# Side-chain swaps in a minibinder against a YqcC-like domain

The target was the YqcC-like domain-containing protein of Alteromonas halophila.

Target sequence: MAGAGNTVSQQVQQLLAQLEAELKKQGEWATISPHPSQLASQAPFAVDTLTFCEWLQFIFLPKLSALVEQGQPLPPMAIAPAAEVYLPQQLEQGAEEVIAVLVKLDAMANNA

Starting binder sequence: SRERLERIAAMSEEELERLFRELGRREREFMGSPSGRPPSREEAREIAEDGLEAKAILQELRRRAQ

Modelled complex:
């Protein structure tokens, strides 16, 4: 794999790491996992049981990471527009930095 | 928003429960789209707003139960 350059898979992995780093920078990276019943929510973005940052950490990131590890393409998605609704209500600052990473992830999924 | 909260506060419990079920129905129809195309920006924002509406309904029902 040496010398293969940046694959779509590698670029997505870098964006997932950047998303984790941005969440940590904003103090929104939890060290304790939510109860399994919260993760099983049927509501959009689990909004009844999770904050949006928790949804990113415990549902979105693991799902995309697993797809990348399995060599699967990302599904078409539009997470950044949803984040524009939720993050300003959760974060006093830094929402734009998190949203910028999500814009790039959406683009990777939709242009692949 | 203040307007959302005022509207919800004026609704009966039956109306709130009916609206909550309708918001869930809209999300399931959105998520079940067979097109495979990316959701539009507007569609994604609408579903996110439905989530905020649903959360506000639950908060109001909880408030009334106190």
């Amino acid at each position: 794999m040496a010398g293969a350059g940046n694959t779509v898979s590698q670029q997505v992995q870098q964006l997932l790491a950047q998303l984790e780093a941005e969440l940590k920078k904003q103090g929104e990276w939890a060290t304790i996992s939510p109860h399994p019943s919260q993760l099983a929510s049927q509501a959009p973005f689990a909004v009844d049981t999770l904050t949006f940052c928790e949804w990113l950490q415990f549902i979105f990131l693991p799902k995309l990471s697993a797809l990348v590890e399995q060599g699967q393409p990302l599904p078409p998605m539009a997470i950044a527009p949803a984040a524009e609704v939720y993050l300003p209500q959760q974060l006093e600052q830094g929402a734009e930095e998190v949203i910028a990473v999500l814009v790039k992830l959406d683009a990777m999924a939709n242009n692949a | 928003s203040r307007e959302r909260l005022e509207r919800i506060a004026a609704m009966s419990e039956e109306e709130l429960e009916r609206l909550f079920r309708e918001l869930g129905r809209r999300e399931r129809e959105f998520m079940g789209s067979p097109s495979g195309r990316p959701p539009s920006r507007e569609e994604a924002r609408e579903i996110a707003e439905d989530g905020l509406e649903a959360k506000a309904i639950l908060q109001e029902l909880r408030r009334r139960a106190q």

All structures and changes in binding were predicted computationally, not measured in the laboratory.

(1) The Glu27Gln variant, altered in helix 2 of the binder, was predicted to bind more strongly than the starting design. The glutamate had rested against target Pro44, and the glutamine kept that contact while also reaching Ala43. A neutral amide may suit this nonpolar stretch of loop better than a carboxylate of similar size. The variant became the template, the best design so far and the basis for further swaps.

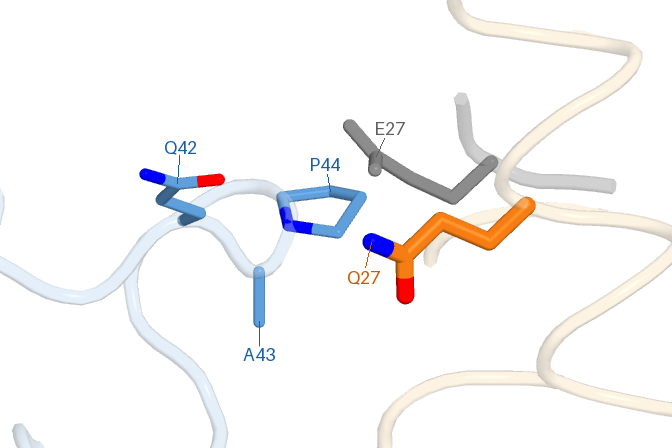
Glu27Gln near target Gln42, Ala43 and Pro44, with the old side chain in gray, the new one in orange and target residues in blue. Each close-up shows one of several predicted models, with close polar atoms joined by dashes; the text counts only contacts that most of the models share.

(2) For Lys55Leu, in binder helix 3, weaker binding was computed. Lysine and leucine alike only grazed target Val47, so the more hydrophobic side chain brought no additional packing. The contacts did not explain the loss, and the template kept Lys55.

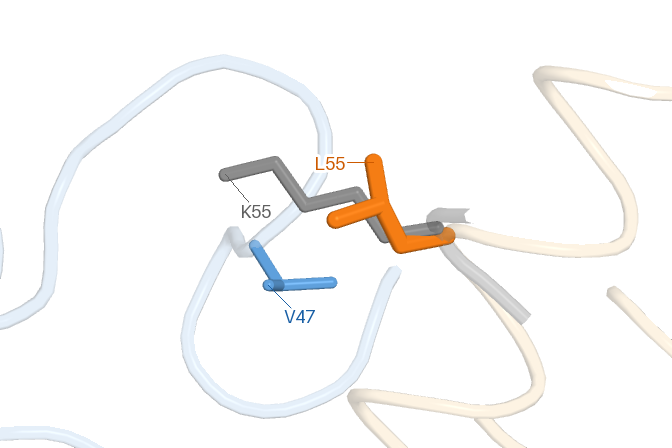
Lys55Leu beside target Val47.

(3) Combining Arg37Thr, in the binder loop before helix 3, with Ala44Gly, within that helix, gave a predicted loss of affinity. Either residue at position 37 merely brushed target Pro76. Ala44 had packed against target Pro81, whereas glycine made only glancing contact with Ala78, Pro81 and Ala82. The binder shifted, bringing its Phe20 onto target Gln42 and Ala43 and its Met31 onto target Ile79. Meanwhile binder Pro38 left target Pro76, binder Ile47 left target Pro44, and binder Arg45 lost its salt bridge to target Glu84. Glycine may have reduced packing and loosened the helix, but neither swap was tested alone. Both were discarded.

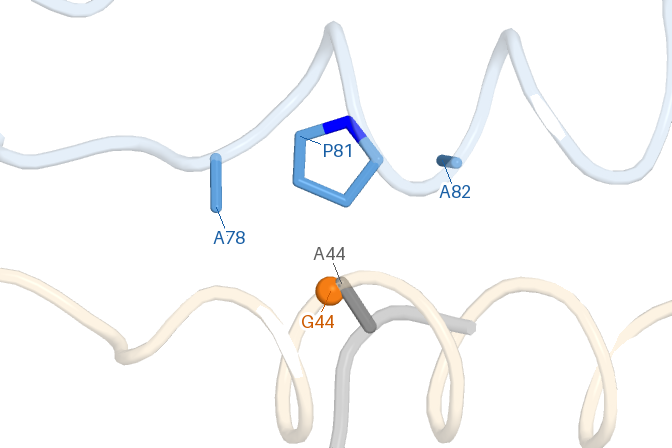
Ala44Gly with target Ala78, Pro81 and Ala82.

(4) With Pro38Leu in the binder loop and Arg45Lys in helix 3, predicted affinity was severely compromised. In the template, Pro38 lay against target Pro76 and Asn110, while Arg45 lay along target Pro81 and Val85 and formed a salt bridge with Glu84. The variant could not be placed reliably on the target. Leucine lacks the rigidity of proline, and lysine lacks the reach and forked tip of arginine, so either swap could have been responsible. Neither was kept.

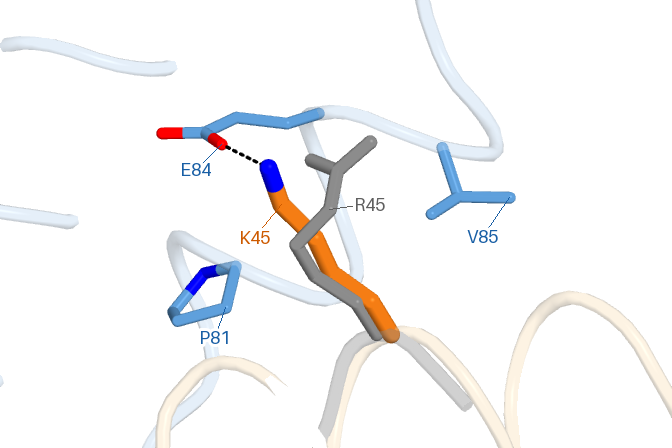
Arg45Lys with target Pro81, Glu84 and Val85.

(5) Ala44Ile and Asp50Glu, made together in binder helix 3, were predicted to enhance affinity. Where alanine had packed only against target Pro81, isoleucine also reached Phe45 and Ala82. Position 50 made no consistent contact before or after. Elsewhere, binder Met31 and Lys55 settled against target Ala43 and Val47 respectively, while binder Pro38 and Pro39 came away from target Asn110 and Ala78. Better filling of a hydrophobic patch by isoleucine was a plausible explanation, although the trial did not separate the swaps. Both entered the template.

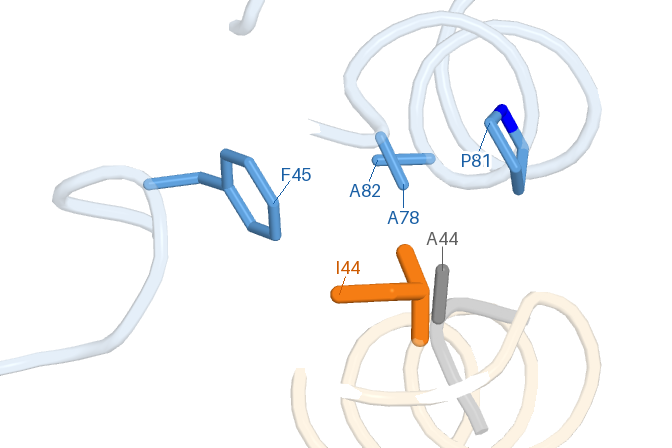
Ala44Ile with target Phe45, Ala78, Pro81 and Ala82.

(6) The Arg45Asp variant, altered in binder helix 3, seemed from the prediction to bind far less strongly than the template and was set aside. No dependable bound arrangement emerged. Aspartate is probably too short to reproduce the packing of arginine on target Pro81 and Val85, and it would present a negative charge to Glu84 in place of a salt bridge.

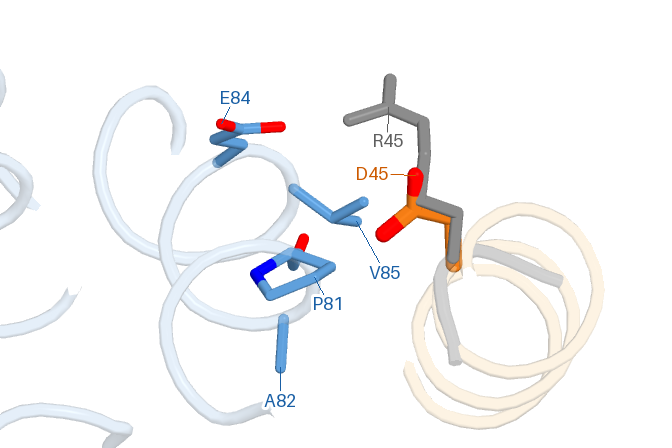
Arg45Asp, superimposed on the template's pose, with target Pro81, Ala82, Glu84 and Val85.

(7) For Ile47Phe, in binder helix 3, much weaker binding was computed. Isoleucine had packed against target Pro44, but the variant's position on the target was uncertain. The larger, rigid aromatic ring may not have fitted beside this loop. The template retained Ile47.

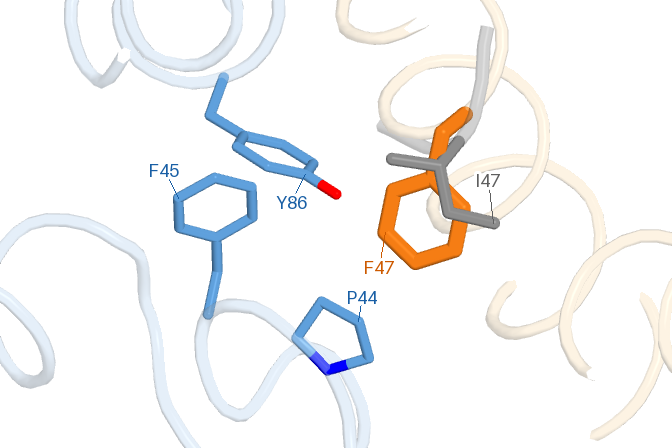
Ile47Phe with target Pro44, Phe45 and Tyr86.

(8) Ile47Leu, at the same binder position, gave a large predicted loss of affinity. Leucine no longer packed on target Pro44 and only skimmed Tyr86. Binder Phe30, Met31 and Pro38 also lost their respective contacts with target Pro44, Ala43 and Pro76. Since leucine and isoleucine are hydrophobic isomers, the site appeared to depend on shape, perhaps on the branch that isoleucine carries next to the backbone. The swap was dropped.

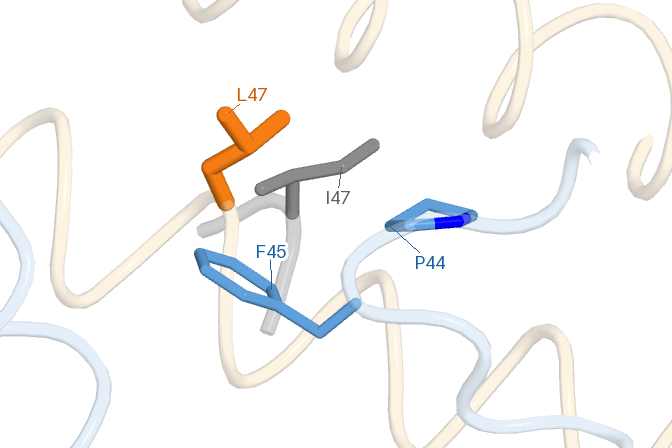
Ile47Leu with target Pro44 and Phe45.

(9) With Gly51Arg, one turn further along binder helix 3, modelled affinity was greatly compromised. Glycine had been in marginal contact with target Val47 and Tyr86, and the variant yielded no trustworthy placement. The helix may pass too close to the target here to admit a long, charged side chain. Gly51 remained in the template.

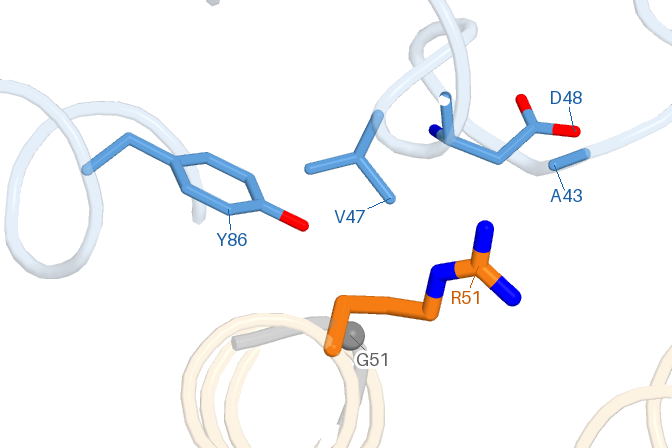
Gly51Arg with target Ala43, Val47, Asp48 and Tyr86.

(10) The pair Ala48Trp and Glu49Met, in binder helix 3, was predicted to reduce affinity sharply. Ala48 had nestled against target Val85 and Tyr86, its backbone hydrogen-bonded to the latter, and binder Glu49 had also leaned on Val85. How the variant would sit was unresolved. Tryptophan could have crowded a closely fitting site, although a contribution from methionine could not be excluded. Neither swap was carried forward.

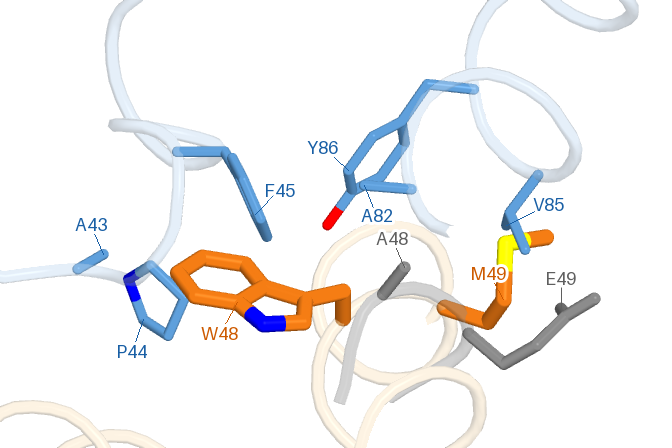
Ala48Trp and Glu49Met, superimposed on the template's pose, with target Ala43, Pro44, Phe45, Ala82, Val85 and Tyr86.

(11) The Ile47Arg variant, altered in binder helix 3, was expected to bind far less strongly than the template and was rejected. No reliable complex was obtained. Arginine would bring charge and flexibility where isoleucine had met the nonpolar ring of target Pro44. Because uncharged phenylalanine and leucine had also fared badly, loss of the particular fit of isoleucine was the simplest common explanation.

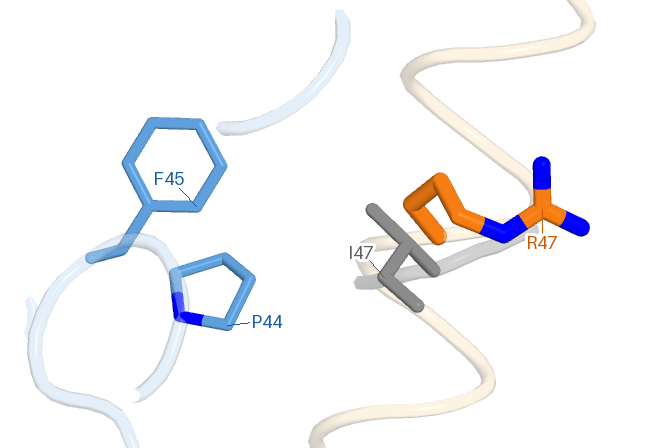
Ile47Arg with target Pro44 and Phe45.

(12) For Arg45Glu, in binder helix 3, the computed binding was much weaker. The salt bridge to target Glu84 and the packing on Pro81 and Val85 gave way to a carboxylate close to that of Glu84. Binder Lys55 also lost its packing on target Val47. As with aspartate, charge repulsion and lost packing were the likely causes, and the template was unchanged.

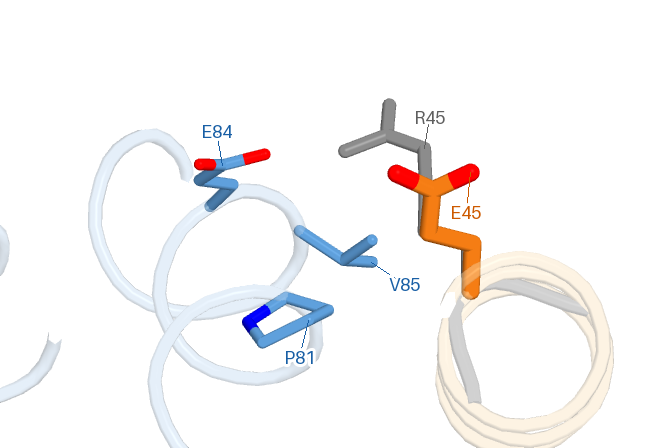
Arg45Glu with target Pro81, Glu84 and Val85.

(13) Phe20Leu, in binder helix 2, gave a predicted gain in affinity. Phenylalanine had made no persistent contact, whereas leucine packed against target Ala43, and the binder moved on the target. Binder Leu23 now met target Pro44, while binder Gln27 packed against target Phe45 and hydrogen-bonded to its backbone. In exchange, binder Phe30 and Met31 withdrew from target Pro44, and Met31 from target Ala43 as well. The smaller side chain may have let helix 2 seat more favorably along this loop. The variant became the template.

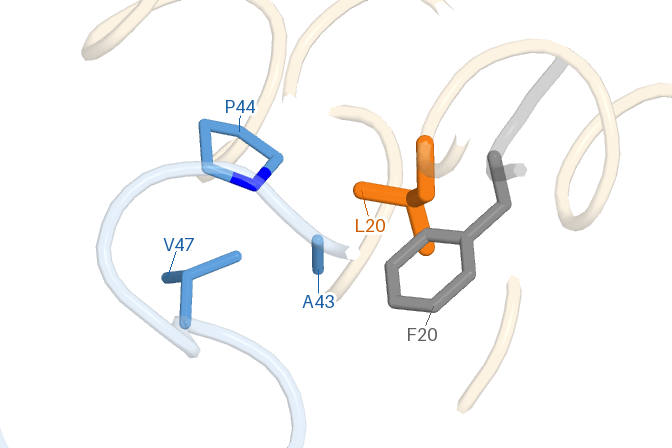
Phe20Leu, with the previous binder superimposed on the new pose, beside target Ala43, Pro44 and Val47.

(14) When Arg45Asp was made in helix 3 of this new template, predicted affinity was severely compromised. Arg45 had by now retained only its salt bridge to target Glu84, yet its replacement again left the complex poorly defined. This suggested that the charge pairing mattered even without the earlier packing. Arginine was retained.

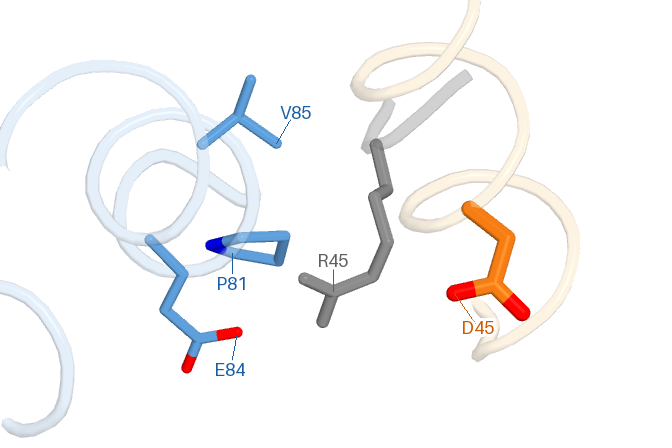
Arg45Asp, superimposed on the template's pose, with target Pro81, Glu84 and Val85.

(15) Arg18Glu, in binder helix 2, was predicted to be roughly neutral for affinity. Neither side chain engaged the target consistently, which probably explained why a charge reversal was tolerated here. Binder Arg45 regained its packing on target Val85 without evident benefit, and the swap was not adopted.

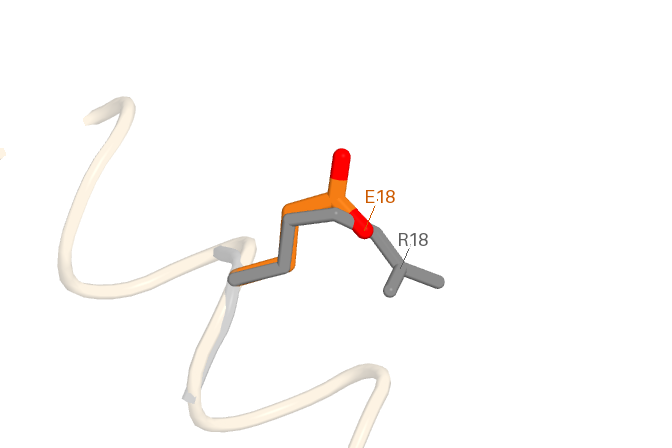
Arg18Glu, with no target residue near enough to be drawn.

(16) The Phe30Gly variant, altered in binder helix 2, seemed from the prediction to bind about as strongly as the template. Phe30 had already left target Pro44 in trial 13, and both it and the glycine made only faint contact with target Pro76. The ring apparently contributed little to the interface in this arrangement. The template stayed as it was.

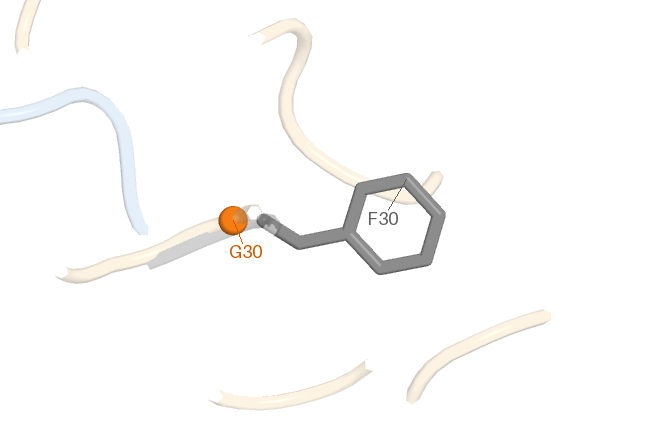
Phe30Gly, with no target residue near enough to be drawn.

The best design overall was that of trial 13, which carried Phe20Leu, Glu27Gln, Ala44Ile and Asp50Glu. Its interface was modelled with confidence, and its predicted binding was far stronger than that of the starting design.

Final binder sequence: SRERLERIAAMSEEELERLLRELGRRQREFMGSPSGRPPSREEIREIAEEGLEAKAILQELRRRAQ

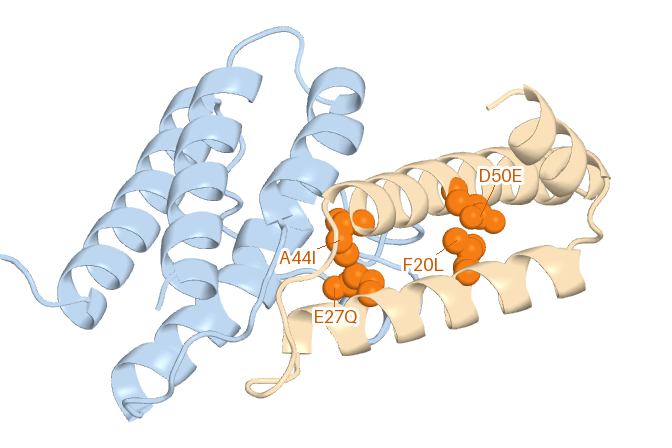
The final complex, with the target in pale blue, the binder in pale orange and side chains that differ from the start as orange spheres.

Taken together, the predictions favored a binder that fitted closely against two largely nonpolar target surfaces, the loop from Gln42 to Val47 and the segment from Pro76 to Tyr86. Against the first, they preferred leucine to phenylalanine at binder position 20, neutral glutamine to glutamate at 27, and isoleucine to every alternative tried at 47. Binder Arg21 and Arg28 added contacts with target Gln42, binder Leu23 covered target Pro44, and binder Met31 spanned the two surfaces at target Phe45 and Ile79.

Against the second surface, the favored design laid its Pro39 along target Pro76 to Ala78, with its Pro38 on nearby target Asn110. It placed a branched hydrophobic side chain at binder position 44, introduced together with Asp50Glu, over target Ala78, Pro81 and Ala82. Its small Ala48 sat against target Ala82, Val85 and Tyr86, flanked by binder Glu49 and Leu52, and its Arg41 and Arg45 both paired with target Glu84.

The predictions argued against acidic residues at binder position 45, a change of shape at 47, arginine at 51 and leucine at 55. Less conclusively, because the swaps came in pairs, they disfavored glycine at 44, bulk at 48, and replacing Pro38 or substituting lysine for Arg45. Positions 18 and 30 tolerated the swaps tried, whereas the core of the predicted interface called for closely matched nonpolar side chains and positive charge beside target Glu84.